# A helical minibinder on a Sphingomonas uroporphyrinogen III synthase domain

The binder covers a surface made mostly of loops, flanked by strands and helix ends, where arginines and histidines lie among small polar residues and hydrophobic patches. This surface belongs to a tetrapyrrole biosynthesis uroporphyrinogen III synthase domain-containing protein from an unclassified Sphingomonas.

Target sequence: MTRPIAVLRPEPGNSATADRIAKAGFIALRVPIFTISAVPWAPPPATDFDALLLTSANAVRQAGPALHTFSSLPLVTVGRGTADAAEAAGLTPQIVGSSDGREALALAKGRGWHRLVRLTGRAHIHLPGVTEIVVYTSDPLHPAEDQLRALADSIVLLHSPRAARHFAGLIAGAHIARRSIRLAALSQAVADAAGGGWQRVSVAPLPSDPALLETAMTLAIDR

Starting binder: DDEDFSAAEIRALRRRLRELRKLYREANGDKFDEDDFIEFAEGLLSEEQREVFEAYLDGKFEEV

This is the structural model for those sequences.
């Protein structure tokens, strides 16, 4: 039989990746090791600003009811994923940037919008001259020992060096043998961050979710 | 304040992030968000550049 494939990323990515694994005919183990959490915040008066800027769908999902304090402002988003999340929350973007926050800021200034408020994560790319409000964070989780033990004889997907380091720490803290676990790493830097001693480590040929999943499926079939 | 990166290190990170932005768009199109880009970039930066980037993301300095 094939080895199960474990997904460590937070929601909604955890469920999305687990669903793709299941649709491919493999067993998914859902063991998130980070969570996206709302950070308490108070909206400044909307009248202080010309536009709202959103650069991640997490900001839309985590801002809570106070997001709608800014519903009267023109909305600028970066990327279609953030725009889609905003529309699901009842906010229609007037600008959807195709690149990054700096481009979106330039587009907003071209409309005469100079006083921007941005809702963002604690870790973020800073935009000079923008009022930035932290509304979410990504925090480490410490899964129950029995959830971690289920990872023995599995293939673990690692999407980032931060995830690799945290995962390695969790495995060490639970006294699970690294030699019982195989890793599919998004890149060589991710594999390096996990350290040595794993049963097998494979690096995706491209840093993309499809390539990572295919790498993991190959490891799950291999004896 | 407890991290002291040279101007050369910050310039090198800036150049690399521009390259990674282009690679990100090529691999994933233009609909993705900043959290996804940050994860992508951290996976492709050298260990030294990742240290500078993470300090920047945490607000230890504001210019890249």

Nothing here is measured at the bench: all structures and changes in binding are model predictions. Substitutions are always in the binder. Each variant is made from the current lead, initially the starting binder, and compared with it.

## The target's I125 loop and R118

Y56→W leaves computed binding about level. In helix 3, tyrosine lies against target I125 and H126. Tryptophan keeps the I125 contact and a backbone hydrogen bond to H126 but gives up the other H126 contacts. The larger ring brings no apparent benefit, and tyrosine stays.

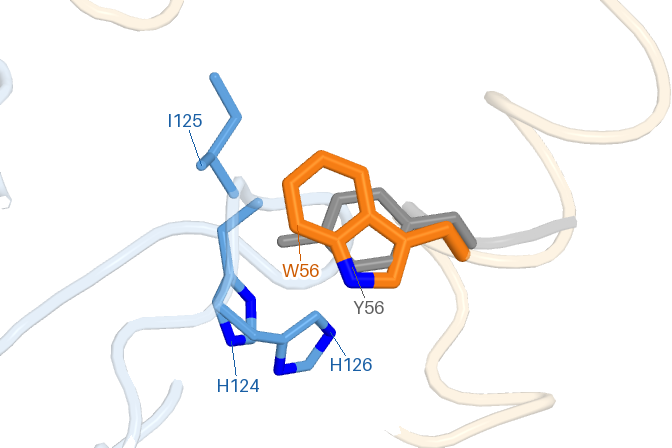
Y56→W beside target H124, I125 and H126, with the old side chain gray, the new one orange and target residues blue. In every panel, a dashed line is a polar contact in that particular model; the text follows the consensus of the predictions, so the two can differ.

With E34→L and E54→D, computed binding goes down sharply, and the model cannot place the binder reliably. In the lead, helix 2's E34 forms a salt bridge with target R118 and hydrogen bonds to the backbones of T55 and I125, while helix 3's E54 only grazes target R165. Leucine's side chain offers neither charge nor hydrogen bonds, making it the likelier culprit, though the pair is not separated.

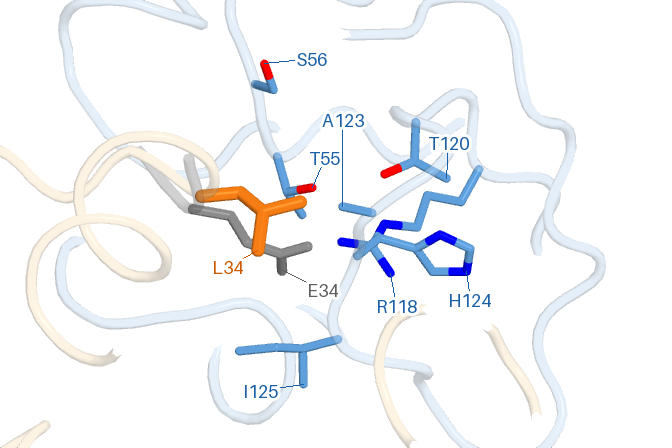
E34→L among target T55, R118, H124 and I125.

## Around target D100 and R9

Combining R21→A with E39→T lowers computed binding. Alanine in helix 1 loses the salt bridge to target D100. Threonine in helix 2 touches target H159 but loses the bridge to R9. A new bridge from binder E63 to target R102 evidently does not compensate, and either loss could matter.

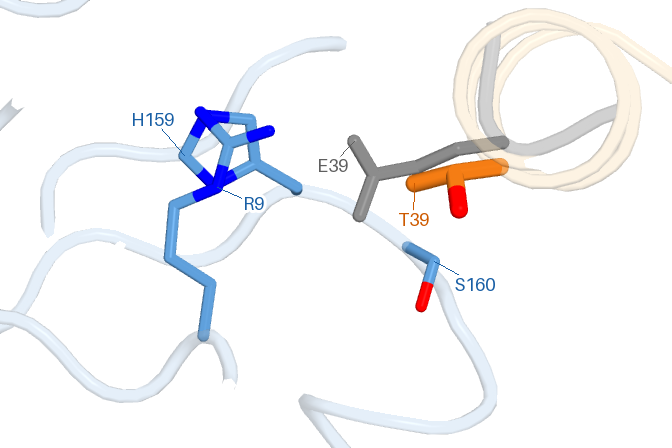
E39→T near target R9, H159 and S160.

Computed binding goes up with F32→Y. Phenylalanine, in the loop before helix 2, only brushes target V78 and G79, whereas tyrosine rests against V78, S99 and D100. A ring tipped with a hydroxyl plausibly suits this partly greasy, partly polar site. This variant becomes the current lead.

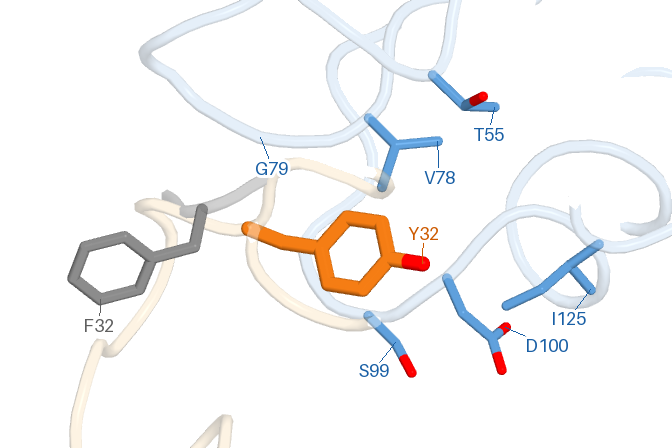
F32→Y beside target V78, G79, S99 and D100.

The variant carrying K31→P, D33→N, E39→D and L57→M sends computed binding down. In the loop, proline makes only a faint contact with target R80, and asparagine loses aspartate's hold on target S56 and A57. The shortened acid at 39 trades target R9 for R162. Methionine in helix 3 still touches target H124, but without leucine's backbone hydrogen bond or its contact with A123. Any of these could contribute, and none is kept.

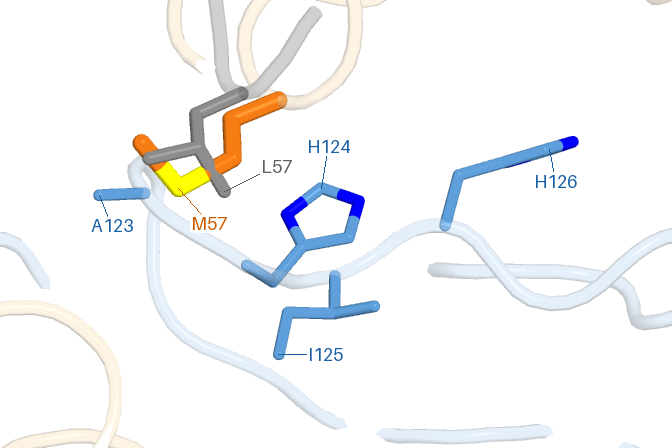
L57→M along target A123, H124, I125 and H126.

## The target's S187 loop and the flanking surfaces

G43→A together with D58→Y raises computed binding. Alanine keeps glycine's backbone hydrogen bond to target S187 and may steady helix 2. In helix 3, aspartate hardly reaches target A123, while tyrosine lays its broad ring against R122 and A123. The credit cannot be divided, and both enter the current lead.

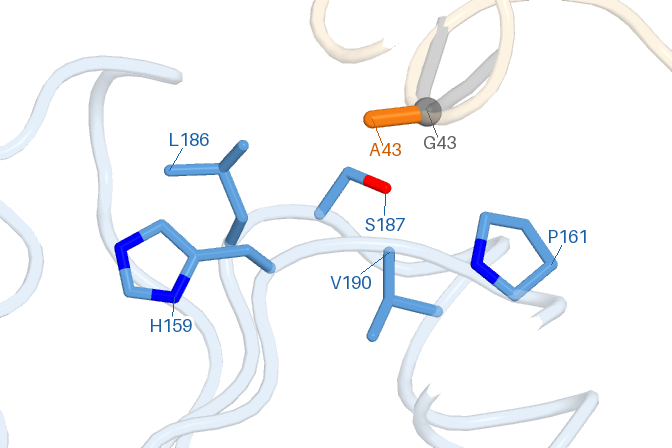
G43→A near target P161, L186, S187 and V190.

For R21→K, E34→I, A43→L and L57→Y, computed binding falls steeply. No dependable binding position emerges, so the new contacts are unknown. The substitutions disturb the lead's links to target D100, R118, S187 and H124 at once. Another loss of the acid at 34 is suspicious, although added bulk at 43 or 57 could also hurt.

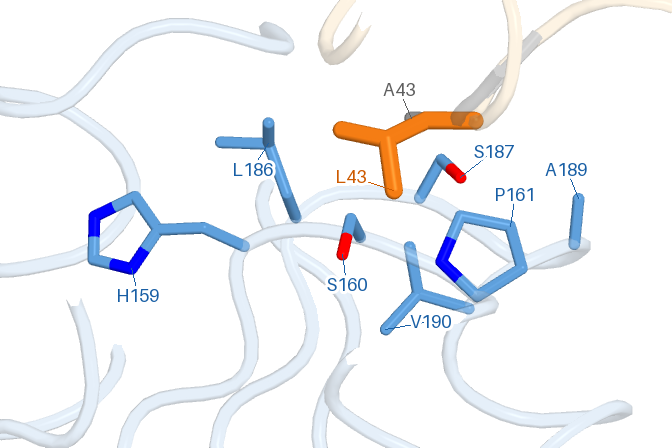
A43→L near target H159, P161, L186 and S187.

E26→K makes no real difference to computed binding. Neither side chain at this helix 1 position has a lasting contact with the target, which probably explains why charge reversal is tolerated. The lead keeps glutamate.

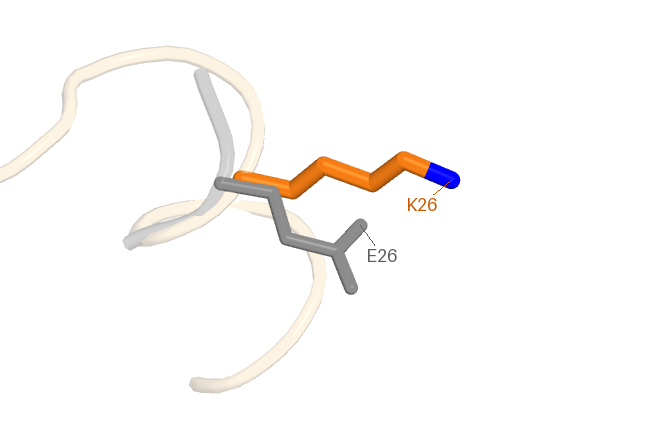
E26→K, with no target residue close enough to be drawn.

Under R15→E, Y32→F, E34→F and A43→G, computed binding goes down a long way. Position 15 stays off the interface, and glycine retains the bond to target S187. Phenylalanine at 32 loses target S99 and D100. At 34, it still touches target T55 and I125 but forfeits the R118 salt bridge and the hydrogen bond to I125. Packing alone seems a poor replacement for those polar links, though the reversions at 32 and 43 may share the blame.

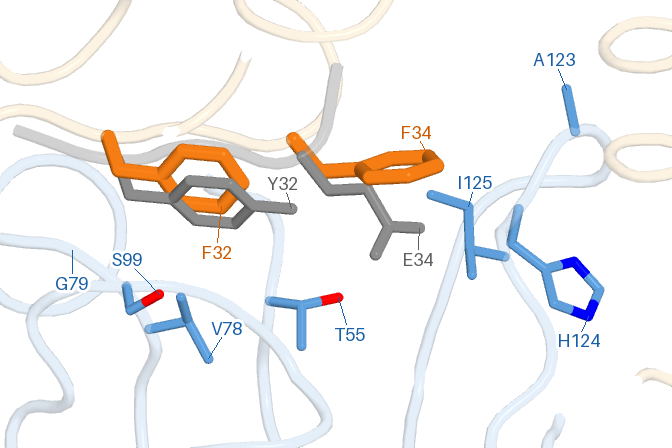
E34→F and Y32→F among target T55, V78, S99 and I125.

A43→E, Y56→L, L57→I and G59→H together bring a large drop in computed binding. Glutamate loses the backbone bond to target S187 and puts a charge against nonpolar P161, L186 and V190. Leucine at 56 gives up target I125 and H126, only skimming H124. Isoleucine preserves the contacts at 57, and the loop histidine adds a hydrogen bond to target H124. Positions 43 and 56 are therefore the more plausible causes.

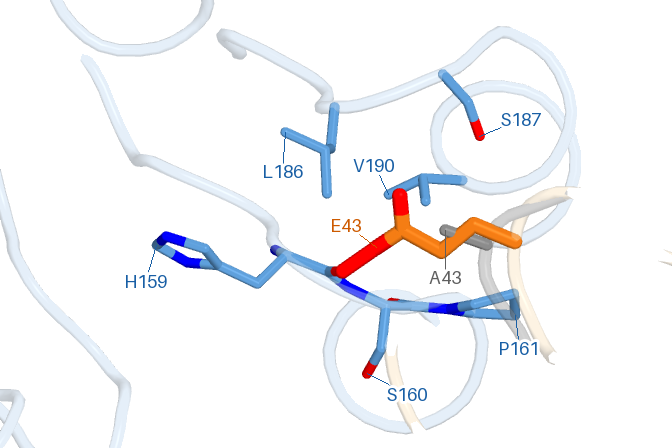
A43→E against target P161, L186, S187 and V190.

## The target's H124–H126 edge

L57→P takes computed binding down. Leucine lies along target A123, H124 and I125, with a backbone hydrogen bond to H124. Proline keeps none of this, and neighboring binder Y56 loses contact with I125. Proline lacks a backbone NH and disrupts helices, so it likely distorts this end of helix 3.

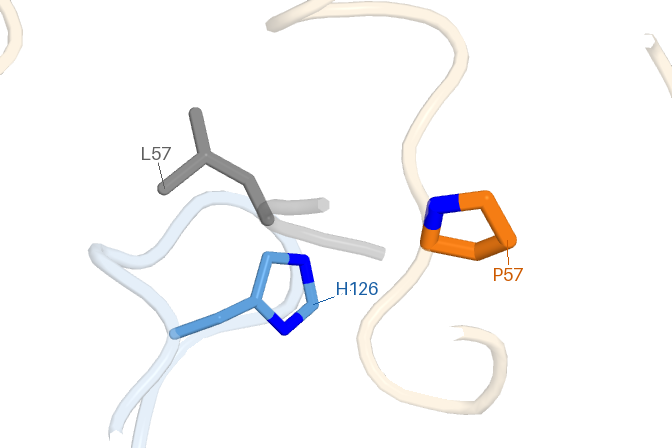
L57→P near target H126, with the old binder laid onto the new pose.

With S6→T, L45→M, K60→E and E62→T, computed binding goes up. All sit in loops. Positions 6 and 60 remain clear of the target, and 45 still only grazes target A189. Threonine at 62 settles against target H126, which glutamate scarcely reaches. Elsewhere, binder D30 meets target S98, and binder F53 meets target I125. A closer overall fit may explain the gain, but no substitution is isolated. All four join the current lead.

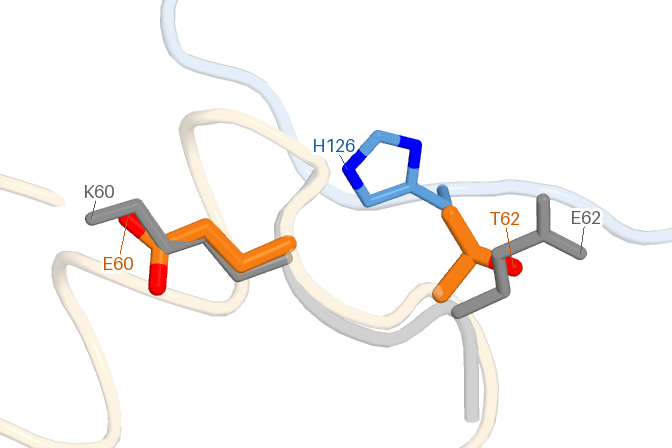
E62→T and K60→E, shown with target H126.

The pair F37→R and M45→I reduces computed binding. Arginine in helix 2 makes fuller contact with target I125 than phenylalanine does, but binder F53 loses its own contact there. Position 45 remains marginal to target A189. A charge beside hydrophobic I125 may be unfavorable, though the contacts do not settle the cause.

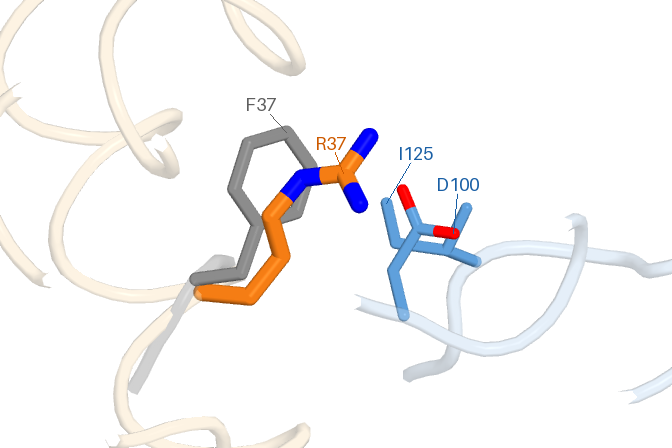
F37→R near target D100 and I125.

## Target R9 and R102

Computed binding holds roughly steady with E26→K and E39→M. Position 26 again sits away from the target. Methionine keeps the contact with target H159 while losing the R9 salt bridge, so that bridge appears dispensable. By inference, the earlier decline with R21→A and E39→T may owe more to position 21. The lead is unchanged.

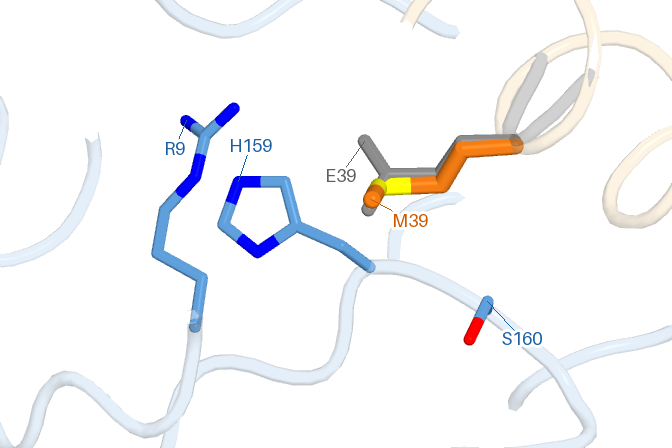
E39→M beside target R9, H159 and S160.

R18→E neither raises nor lowers computed binding appreciably. Arginine in helix 1 has no persistent target partner, whereas glutamate forms a salt bridge with target R102. The cost of shedding water may cancel the benefit of this pairing, and it is not adopted.

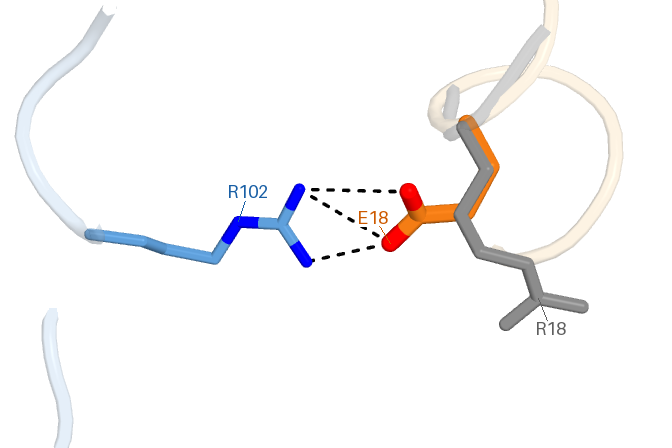
R18→E beside target R102.

## What this target wants from a binder

The best design carries S6→T, F32→Y, G43→A, L45→M, D58→Y, K60→E and E62→T. Its computed binding is far above that of the starting binder, and its interface is predicted with confidence.

Final binder: DDEDFTAAEIRALRRRLRELRKLYREANGDKYDEDDFIEFAEALMSEEQREVFEAYLYGEFTEV

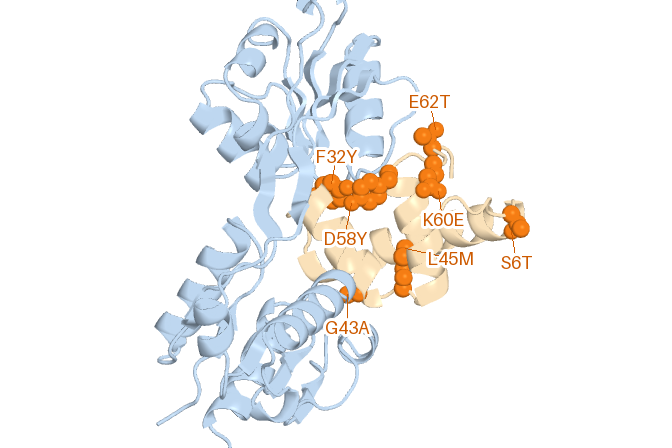
The whole final complex, with the target pale blue, the binder pale orange and side chains that differ from the start as orange spheres.

The predictions favor glutamate at binder position 34, linking target R118, T55 and I125. Every hydrophobic replacement accompanies a large fall in computed binding, though always alongside other substitutions. Tyrosine at 32, against target V78, S99 and D100, is the clearest single gain. The predictions also support keeping binder R21 opposite target D100, and binder D33 beside target S56 and A57.

Along target R122 to H126, the favored arrangement is an aromatic at 56, leucine at 57 with its backbone bond intact and, less certainly, tyrosine at 58 and threonine at 62. A small residue appears to suit position 43, beside target S187.

The predictions argue against proline at 57 and, more tentatively, against bulk or charge at 43 and arginine at 37. Salt bridges are not equally valuable: removing the one to target R9, or adding one to R102 from position 18, can leave computed binding essentially unchanged.